Fitting a helical minibinder to a poppy dirigent protein

This site on a dirigent protein from Papaver asks one binder to complement two kinds of surface. Its strands present the rings of Tyr46, Tyr70, Phe72 and Phe80, while the loops and strands around them mix hydrophobic side chains with hydroxyls and charges. Covering the rings releases water, but any polar group buried along the way needs a new partner.

Target sequence: MSMENMSNLHFYFHDNYITGNYPTSCKIGEAPGISNSSSTLFGELYMLDSPLTVGPALDSRVIGRSQCLYGFSDQNDFAFTMGISLVFTGIKKFNGSTINIFTRNPISHTYREFAIVGGTGYFEYARGFIIGKTYWYNIKNVILEYSCTIVYY

Starting binder: DLLEYLSSLAKKDKKFSKVFKNVMKKMQEMKDNGEDEEDIENFLFIMVKFLEKHLESKKKKKQ

All structures are computed, and changes in binding are judged from a model's predictions, without laboratory measurement. Each design edits the parent sequence, the best so far. Edited residues are the binder's; three-letter names denote target residues unless marked otherwise.

The first design changes serine 57 to aspartate in helix 3, and the calculation is indifferent. Both side chains lie against target Lys27, and the added charge finds no salt bridge.

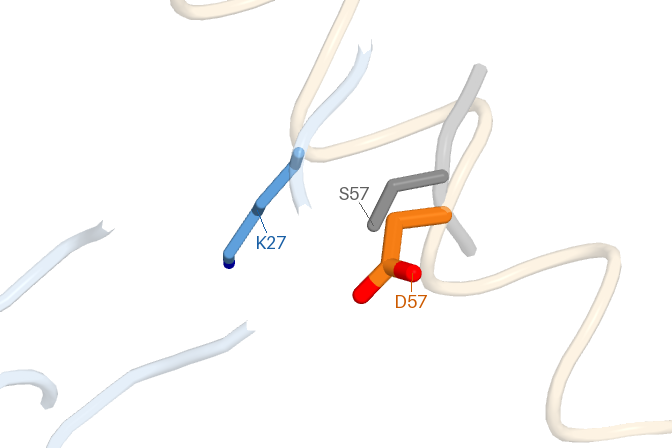
Serine 57 to aspartate beside Lys27, with the old side chain gray, the new orange and target residues blue. In every panel, a dashed line is a polar contact in that particular model; the description keeps to bonds found in a majority of the models.

Combining that edit with lysine 18 to arginine, asparagine 22 to threonine and phenylalanine 45 to methionine is neither favored nor disfavored. In helix 2, the arginine and threonine add hydrogen bonds to the target's Asn36–Ser39 stretch. In helix 3, methionine keeps Tyr137 and Val142 but releases Asn138 and Ile139, so gains and losses may cancel.

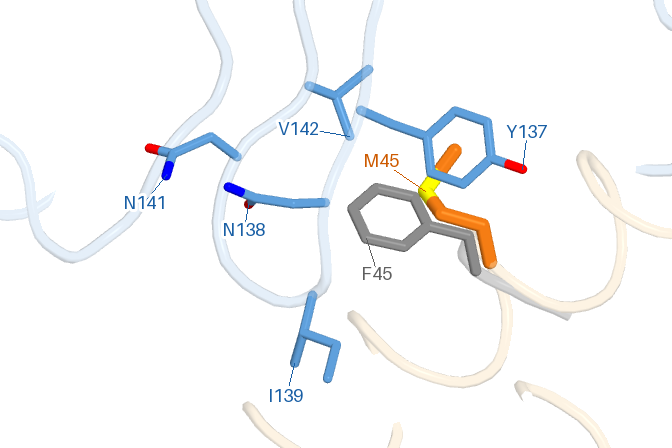
Phenylalanine 45 to methionine near Tyr137, Ile139 and Val142.

Next come lysine 26 to tyrosine, phenylalanine 43 to glutamine, phenylalanine 50 to methionine and histidine 54 to lysine, which the calculation strongly disfavors. No reliable complex emerges, so explanation rests on the parent. There, helix 2's lysine pairs with Asp77, while helix 3 sets phenylalanine 43 against Phe78 and Ile107, phenylalanine 50 among the strand rings, and the histidine within hydrogen-bonding reach of Lys27. All these interactions are disturbed at once.

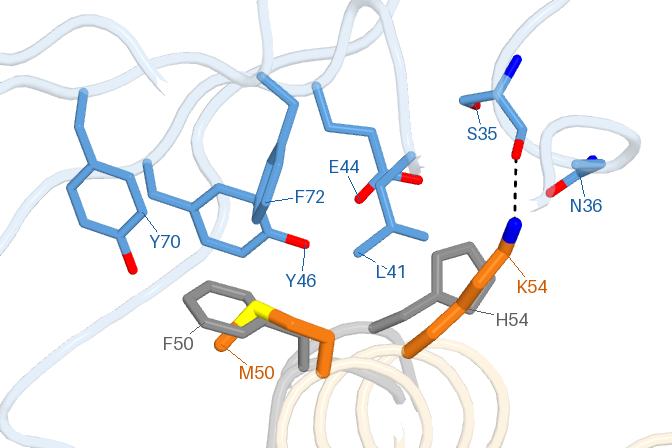
Phenylalanine 50 to methionine and histidine 54 to lysine, with Glu44, Tyr46, Tyr70 and Phe72.

A design with lysine 15 to glutamate, asparagine 22 to aspartate, lysine 26 to glutamate and lysine 60 to valine is heavily disfavored. The model cannot place it with confidence. In the parent, lysine 15 pairs with Glu30 and Glu44, and lysine 26 with Asp77, so an acidic helix 2 plausibly turns attraction into repulsion.

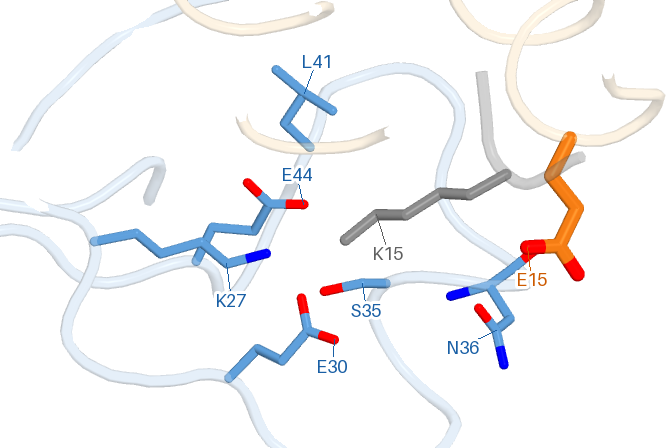
Lysine 15 to glutamate near Lys27, Glu30 and Glu44.

Phenylalanine 50 to tryptophan, alone, is disfavored by the calculation. The indole meets the same Tyr46, Tyr70, Phe72 and Phe80. Lost contact therefore explains little, though the larger ring may fit this cluster less comfortably.

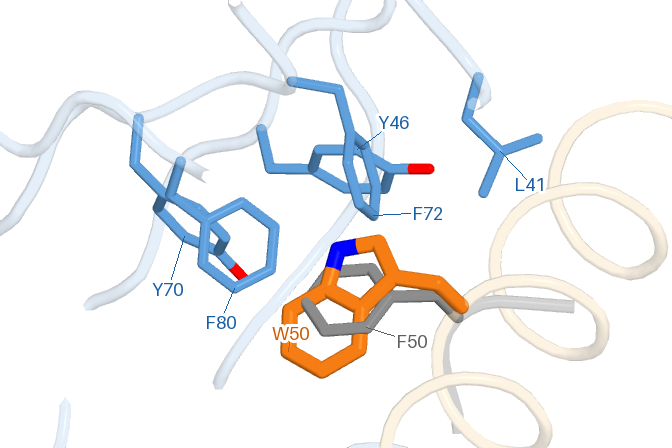
Phenylalanine 50 to tryptophan among Tyr46, Tyr70, Phe72 and Phe80.

With valine 19 to isoleucine, valine 23 to glutamate, phenylalanine 45 to tryptophan and histidine 54 to valine, the calculation turns sharply against the design. Its binding position is unresolved. Both original valines in helix 2 touch target Phe78, where extra bulk or a buried carboxylate could be costly, but the helix 3 edits may be as responsible.

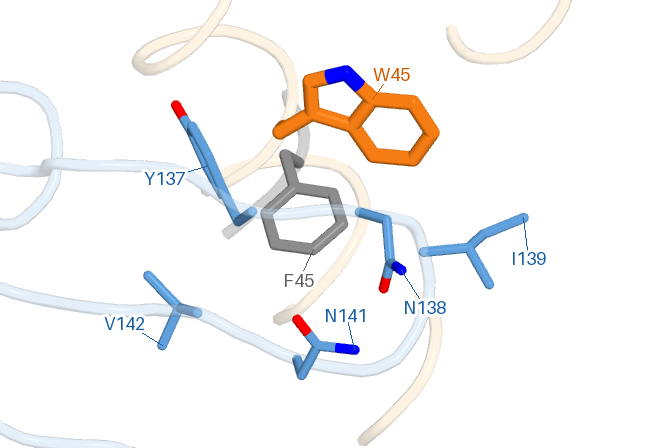
Phenylalanine 45 to tryptophan near Tyr137, Ile139 and Val142.

Lysine 15 to glutamine with phenylalanine 45 to glutamine leaves the prediction about level. Position 15 trades its salt bridges for hydrogen bonds to the backbone of Ser35 and Ser38. Position 45 stays against Tyr137 and bonds to the Asn138 backbone. Neutral amides apparently compensate for the lost charge and ring.

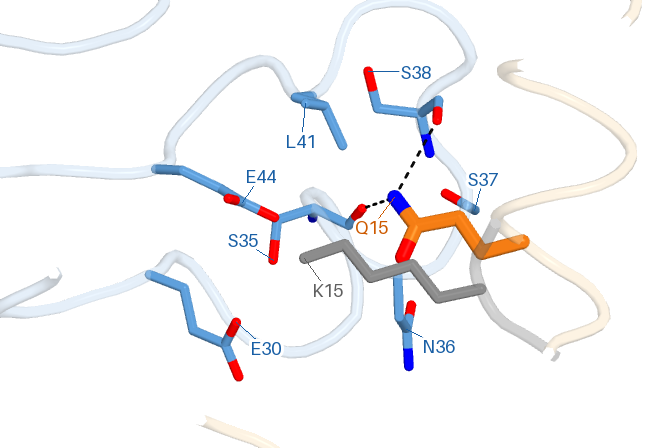
Lysine 15 to glutamine near Glu30, Ser35, Ser38 and Glu44.

The calculation disfavors aspartate 39 to glutamate paired with phenylalanine 43 to tryptophan. These helix 3 residues keep their partners, Thr110 for the acid and Phe78, Ile107 and Ser108 for the ring. The binder's isoleucine 46 loses Ile107, however, suggesting that added bulk displaces a neighbor.

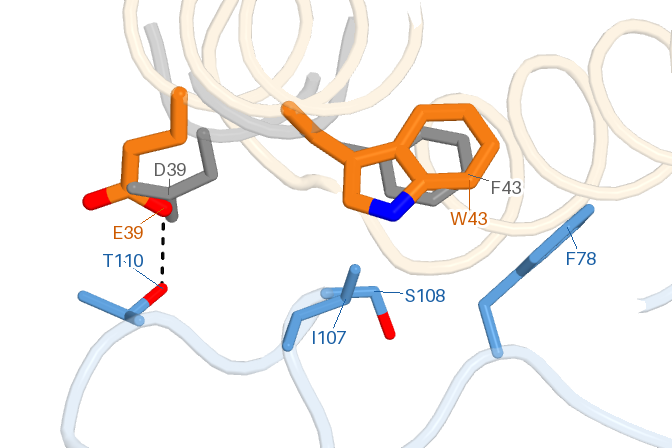
Phenylalanine 43 to tryptophan and aspartate 39 to glutamate, with Phe78, Ile107 and Thr110.

Glutamate 41 to aspartate makes no appreciable difference to the calculation. At this edge of helix 3, either acid only grazes Tyr137.

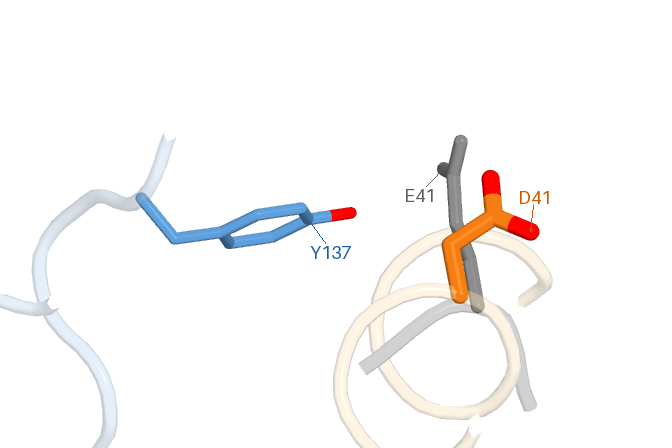
Glutamate 41 to aspartate beside Tyr137.

Phenylalanine 45 to methionine with glutamate 52 to isoleucine is favored by the calculation and becomes the parent sequence. Methionine lies along Tyr137, Asn138 and Ile139. Further down helix 3, an acid that hardly reached Ile139 gives way to a hydrocarbon resting on Tyr17, and the binder's lysine 49 gains a salt bridge to Asp15. The new nonpolar contact may help, though neither edit is tested alone.

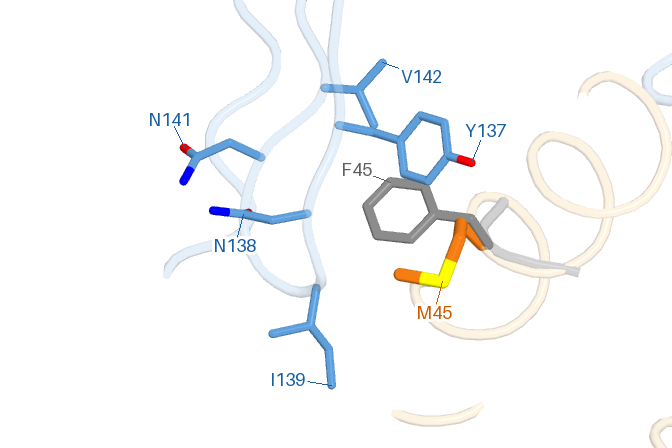
Phenylalanine 45 to methionine near Tyr137, Asn138 and Ile139.

Against this parent, aspartate 39 to glycine with phenylalanine 50 to leucine is disfavored. Glycine forfeits the hydrogen bond to Thr110 and tends to loosen helices. Leucine retains Tyr46, Phe72 and Phe80 but misses Tyr70. Either loss could matter.

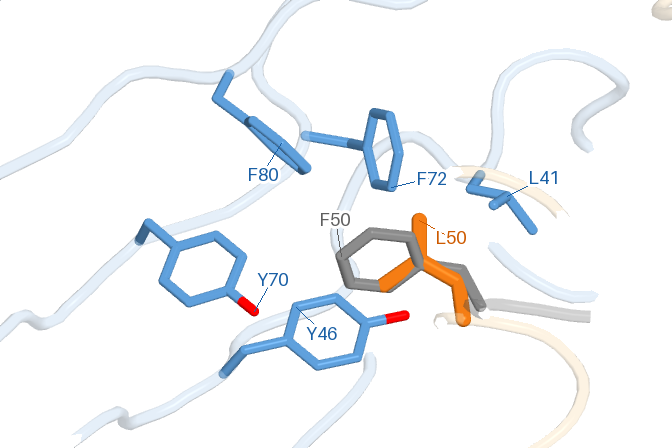
Phenylalanine 50 to leucine among Tyr46, Tyr70, Phe72 and Phe80.

The calculation favors a design with lysine 11 to alanine, glutamate 29 to arginine, phenylalanine 50 to histidine and lysine 53 to leucine, and it is the new parent sequence. Histidine keeps the aromatic contacts and adds a hydrogen bond to Tyr70, chemistry suited to a cluster bearing hydroxyls. Leucine 53 covers Ser25 and Tyr46, giving up lysine's bond to the Ser25 backbone. Positions 11 and 29, in helices 1 and 2, make no lasting contact here. The gain belongs to the group.

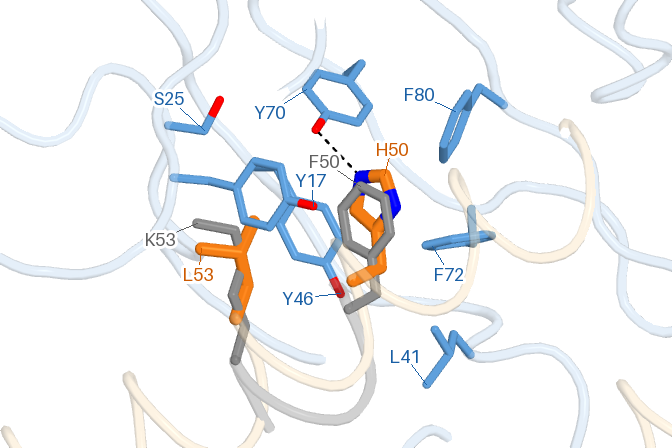
Phenylalanine 50 to histidine and lysine 53 to leucine, with Ser25, Tyr46 and Tyr70.

Lysine 15 to arginine, lysine 26 to arginine, lysine 49 to phenylalanine and leucine 53 to glutamate together come out even with the parent. Arginine 15 loses the salt bridges, whereas arginine 26 keeps Asp77 and adds backbone hydrogen bonds. Phenylalanine 49 exchanges polar links, including Asp15, for contact with Ile139 and Val142, and glutamate 53 bonds to the Lys27 backbone. The exchanges seem to balance.

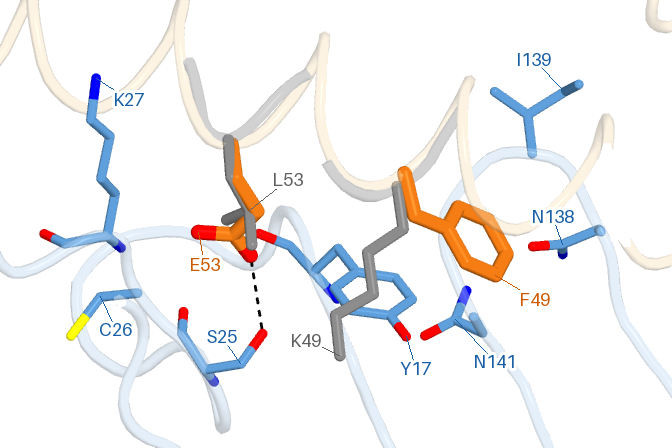
Lysine 49 to phenylalanine and leucine 53 to glutamate, with Tyr17, Lys27 and Ile139.

For aspartate 39 to tyrosine, the calculation shows no preference. The hydrogen bond to Thr110 disappears, but the ring leans on that residue, so the bond appears replaceable.

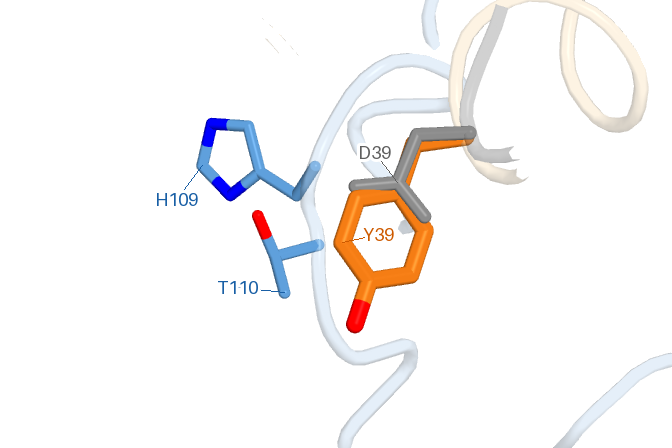
Aspartate 39 to tyrosine beside His109 and Thr110.

Valine 19 to alanine is favored, and is carried forward in the parent sequence. The methyl group still touches Ser39, Leu41 and Phe78, while the binder's lysines 14 and 15 newly reach Ile34 and the Ala31 backbone. A smaller side chain may let helix 2 settle against this loop; alanine also suits helices better than branched valine.

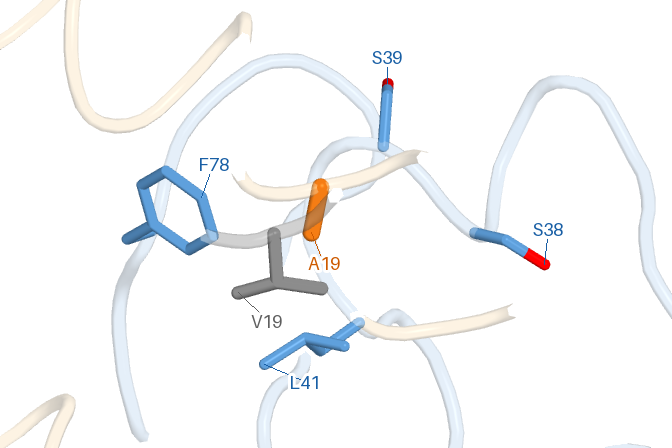
Valine 19 to alanine near Ser39, Leu41 and Phe78.

A design bearing asparagine 22 to phenylalanine, arginine 29 to alanine, glutamate 38 to lysine and phenylalanine 43 to tryptophan is disfavored by the calculation. Phenylalanine 22 touches more of the target but cannot hydrogen-bond to the Ser39 backbone. Alanine removes the salt bridge that arginine 29 now makes with Asp77, and position 38 in helix 3 leaves Thr110. Tryptophan gains no partner to offset these losses.

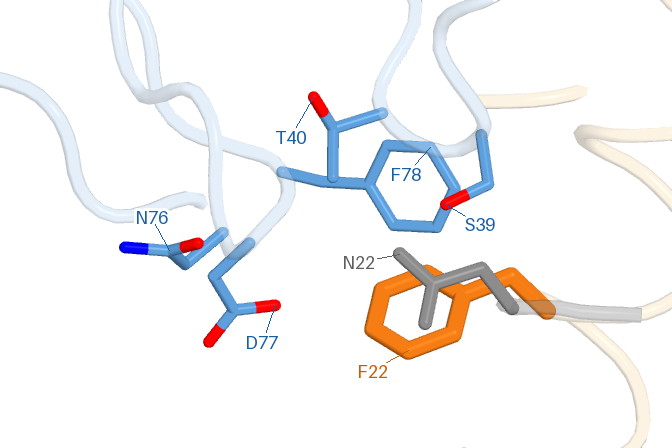
Asparagine 22 to phenylalanine near Ser39, Asp77 and Phe78.

Given lysine 14 to tryptophan, valine 23 to methionine, arginine 29 to lysine and phenylalanine 43 to isoleucine, the calculation disfavors the result. Position 14 loses Ile34, and lysine 29 fails to hold Asp77 despite its charge. Methionine stays on Phe78, but isoleucine 43 no longer reaches it, which may weaken the hydrophobic patch.

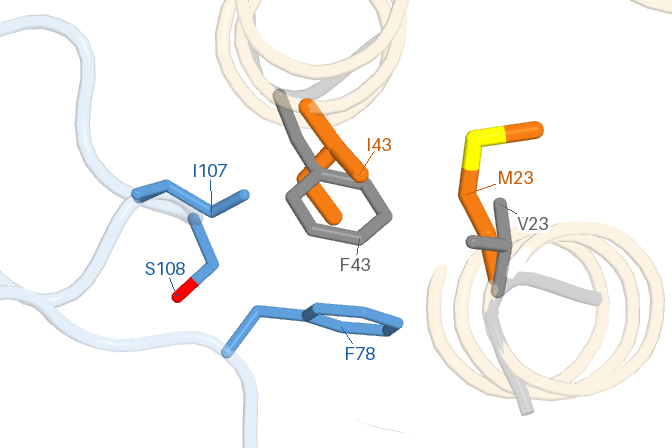
Phenylalanine 43 to isoleucine and valine 23 to methionine, with Phe78, Ile107 and Ser108.

Lysine 14 to tyrosine, glutamate 38 to threonine, phenylalanine 43 to asparagine and leucine 53 to valine are together disfavored by a wide margin. Valine retains Tyr46, but contacts with Ile34 and Thr110 vanish. Asparagine 43 abandons both Phe78 and Ile107, a plausible major cost, since a small amide covers hydrophobic surface poorly.

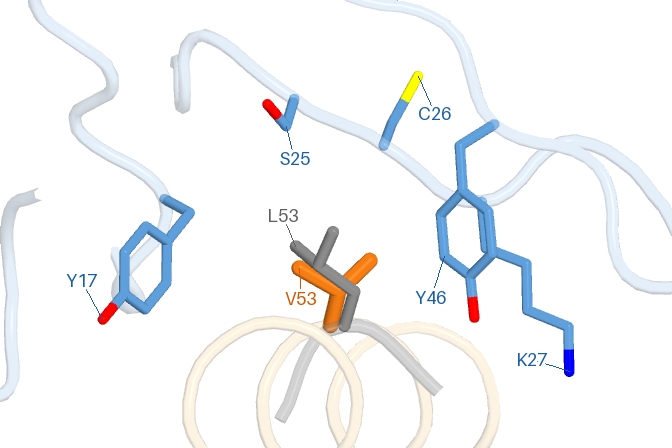
Leucine 53 to valine near Tyr17, Lys27 and Tyr46.

The best design is the one completed by valine 19 to alanine. It also carries alanine 11, arginine 29, methionine 45, histidine 50, isoleucine 52 and leucine 53. The calculation favors it greatly over the start and models its interface confidently.

Final binder: DLLEYLSSLAAKDKKFSKAFKNVMKKMQRMKDNGEDEEDIENFLMIMVKHLILHLESKKKKKQ

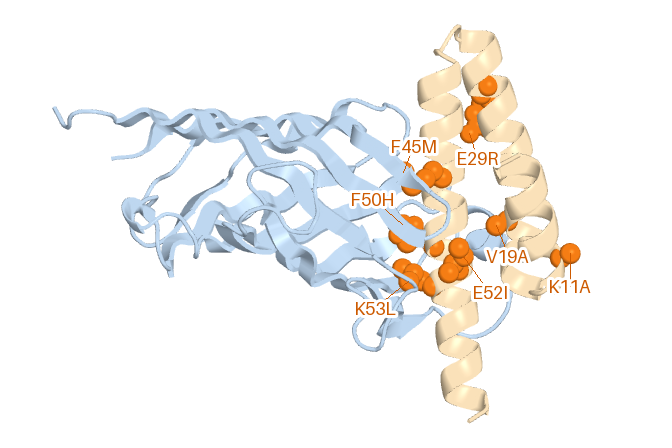
The final complex, with the target pale blue, the binder pale orange and side chains that differ from the start as orange spheres.

For this target, the predictions favor a modest ring at binder position 50 within the aromatic cluster, with histidine able to bond to Tyr70, and phenylalanine at 43 against Phe78 and Ile107. They prefer alanine to valine at 19, and the best design has aliphatic side chains at 52 and 53. Around this core, they support positive charges at 26 and 29 facing Asp77, lysine or glutamine at 15, and a hydrogen-bond donor at 22. Positions 39, 41, 45 and 57 accept some variation. The calculation argues against tryptophan at 50 and, less certainly because those edits come in groups, against replacing phenylalanine 43 or turning helix 2's contacting residues acidic.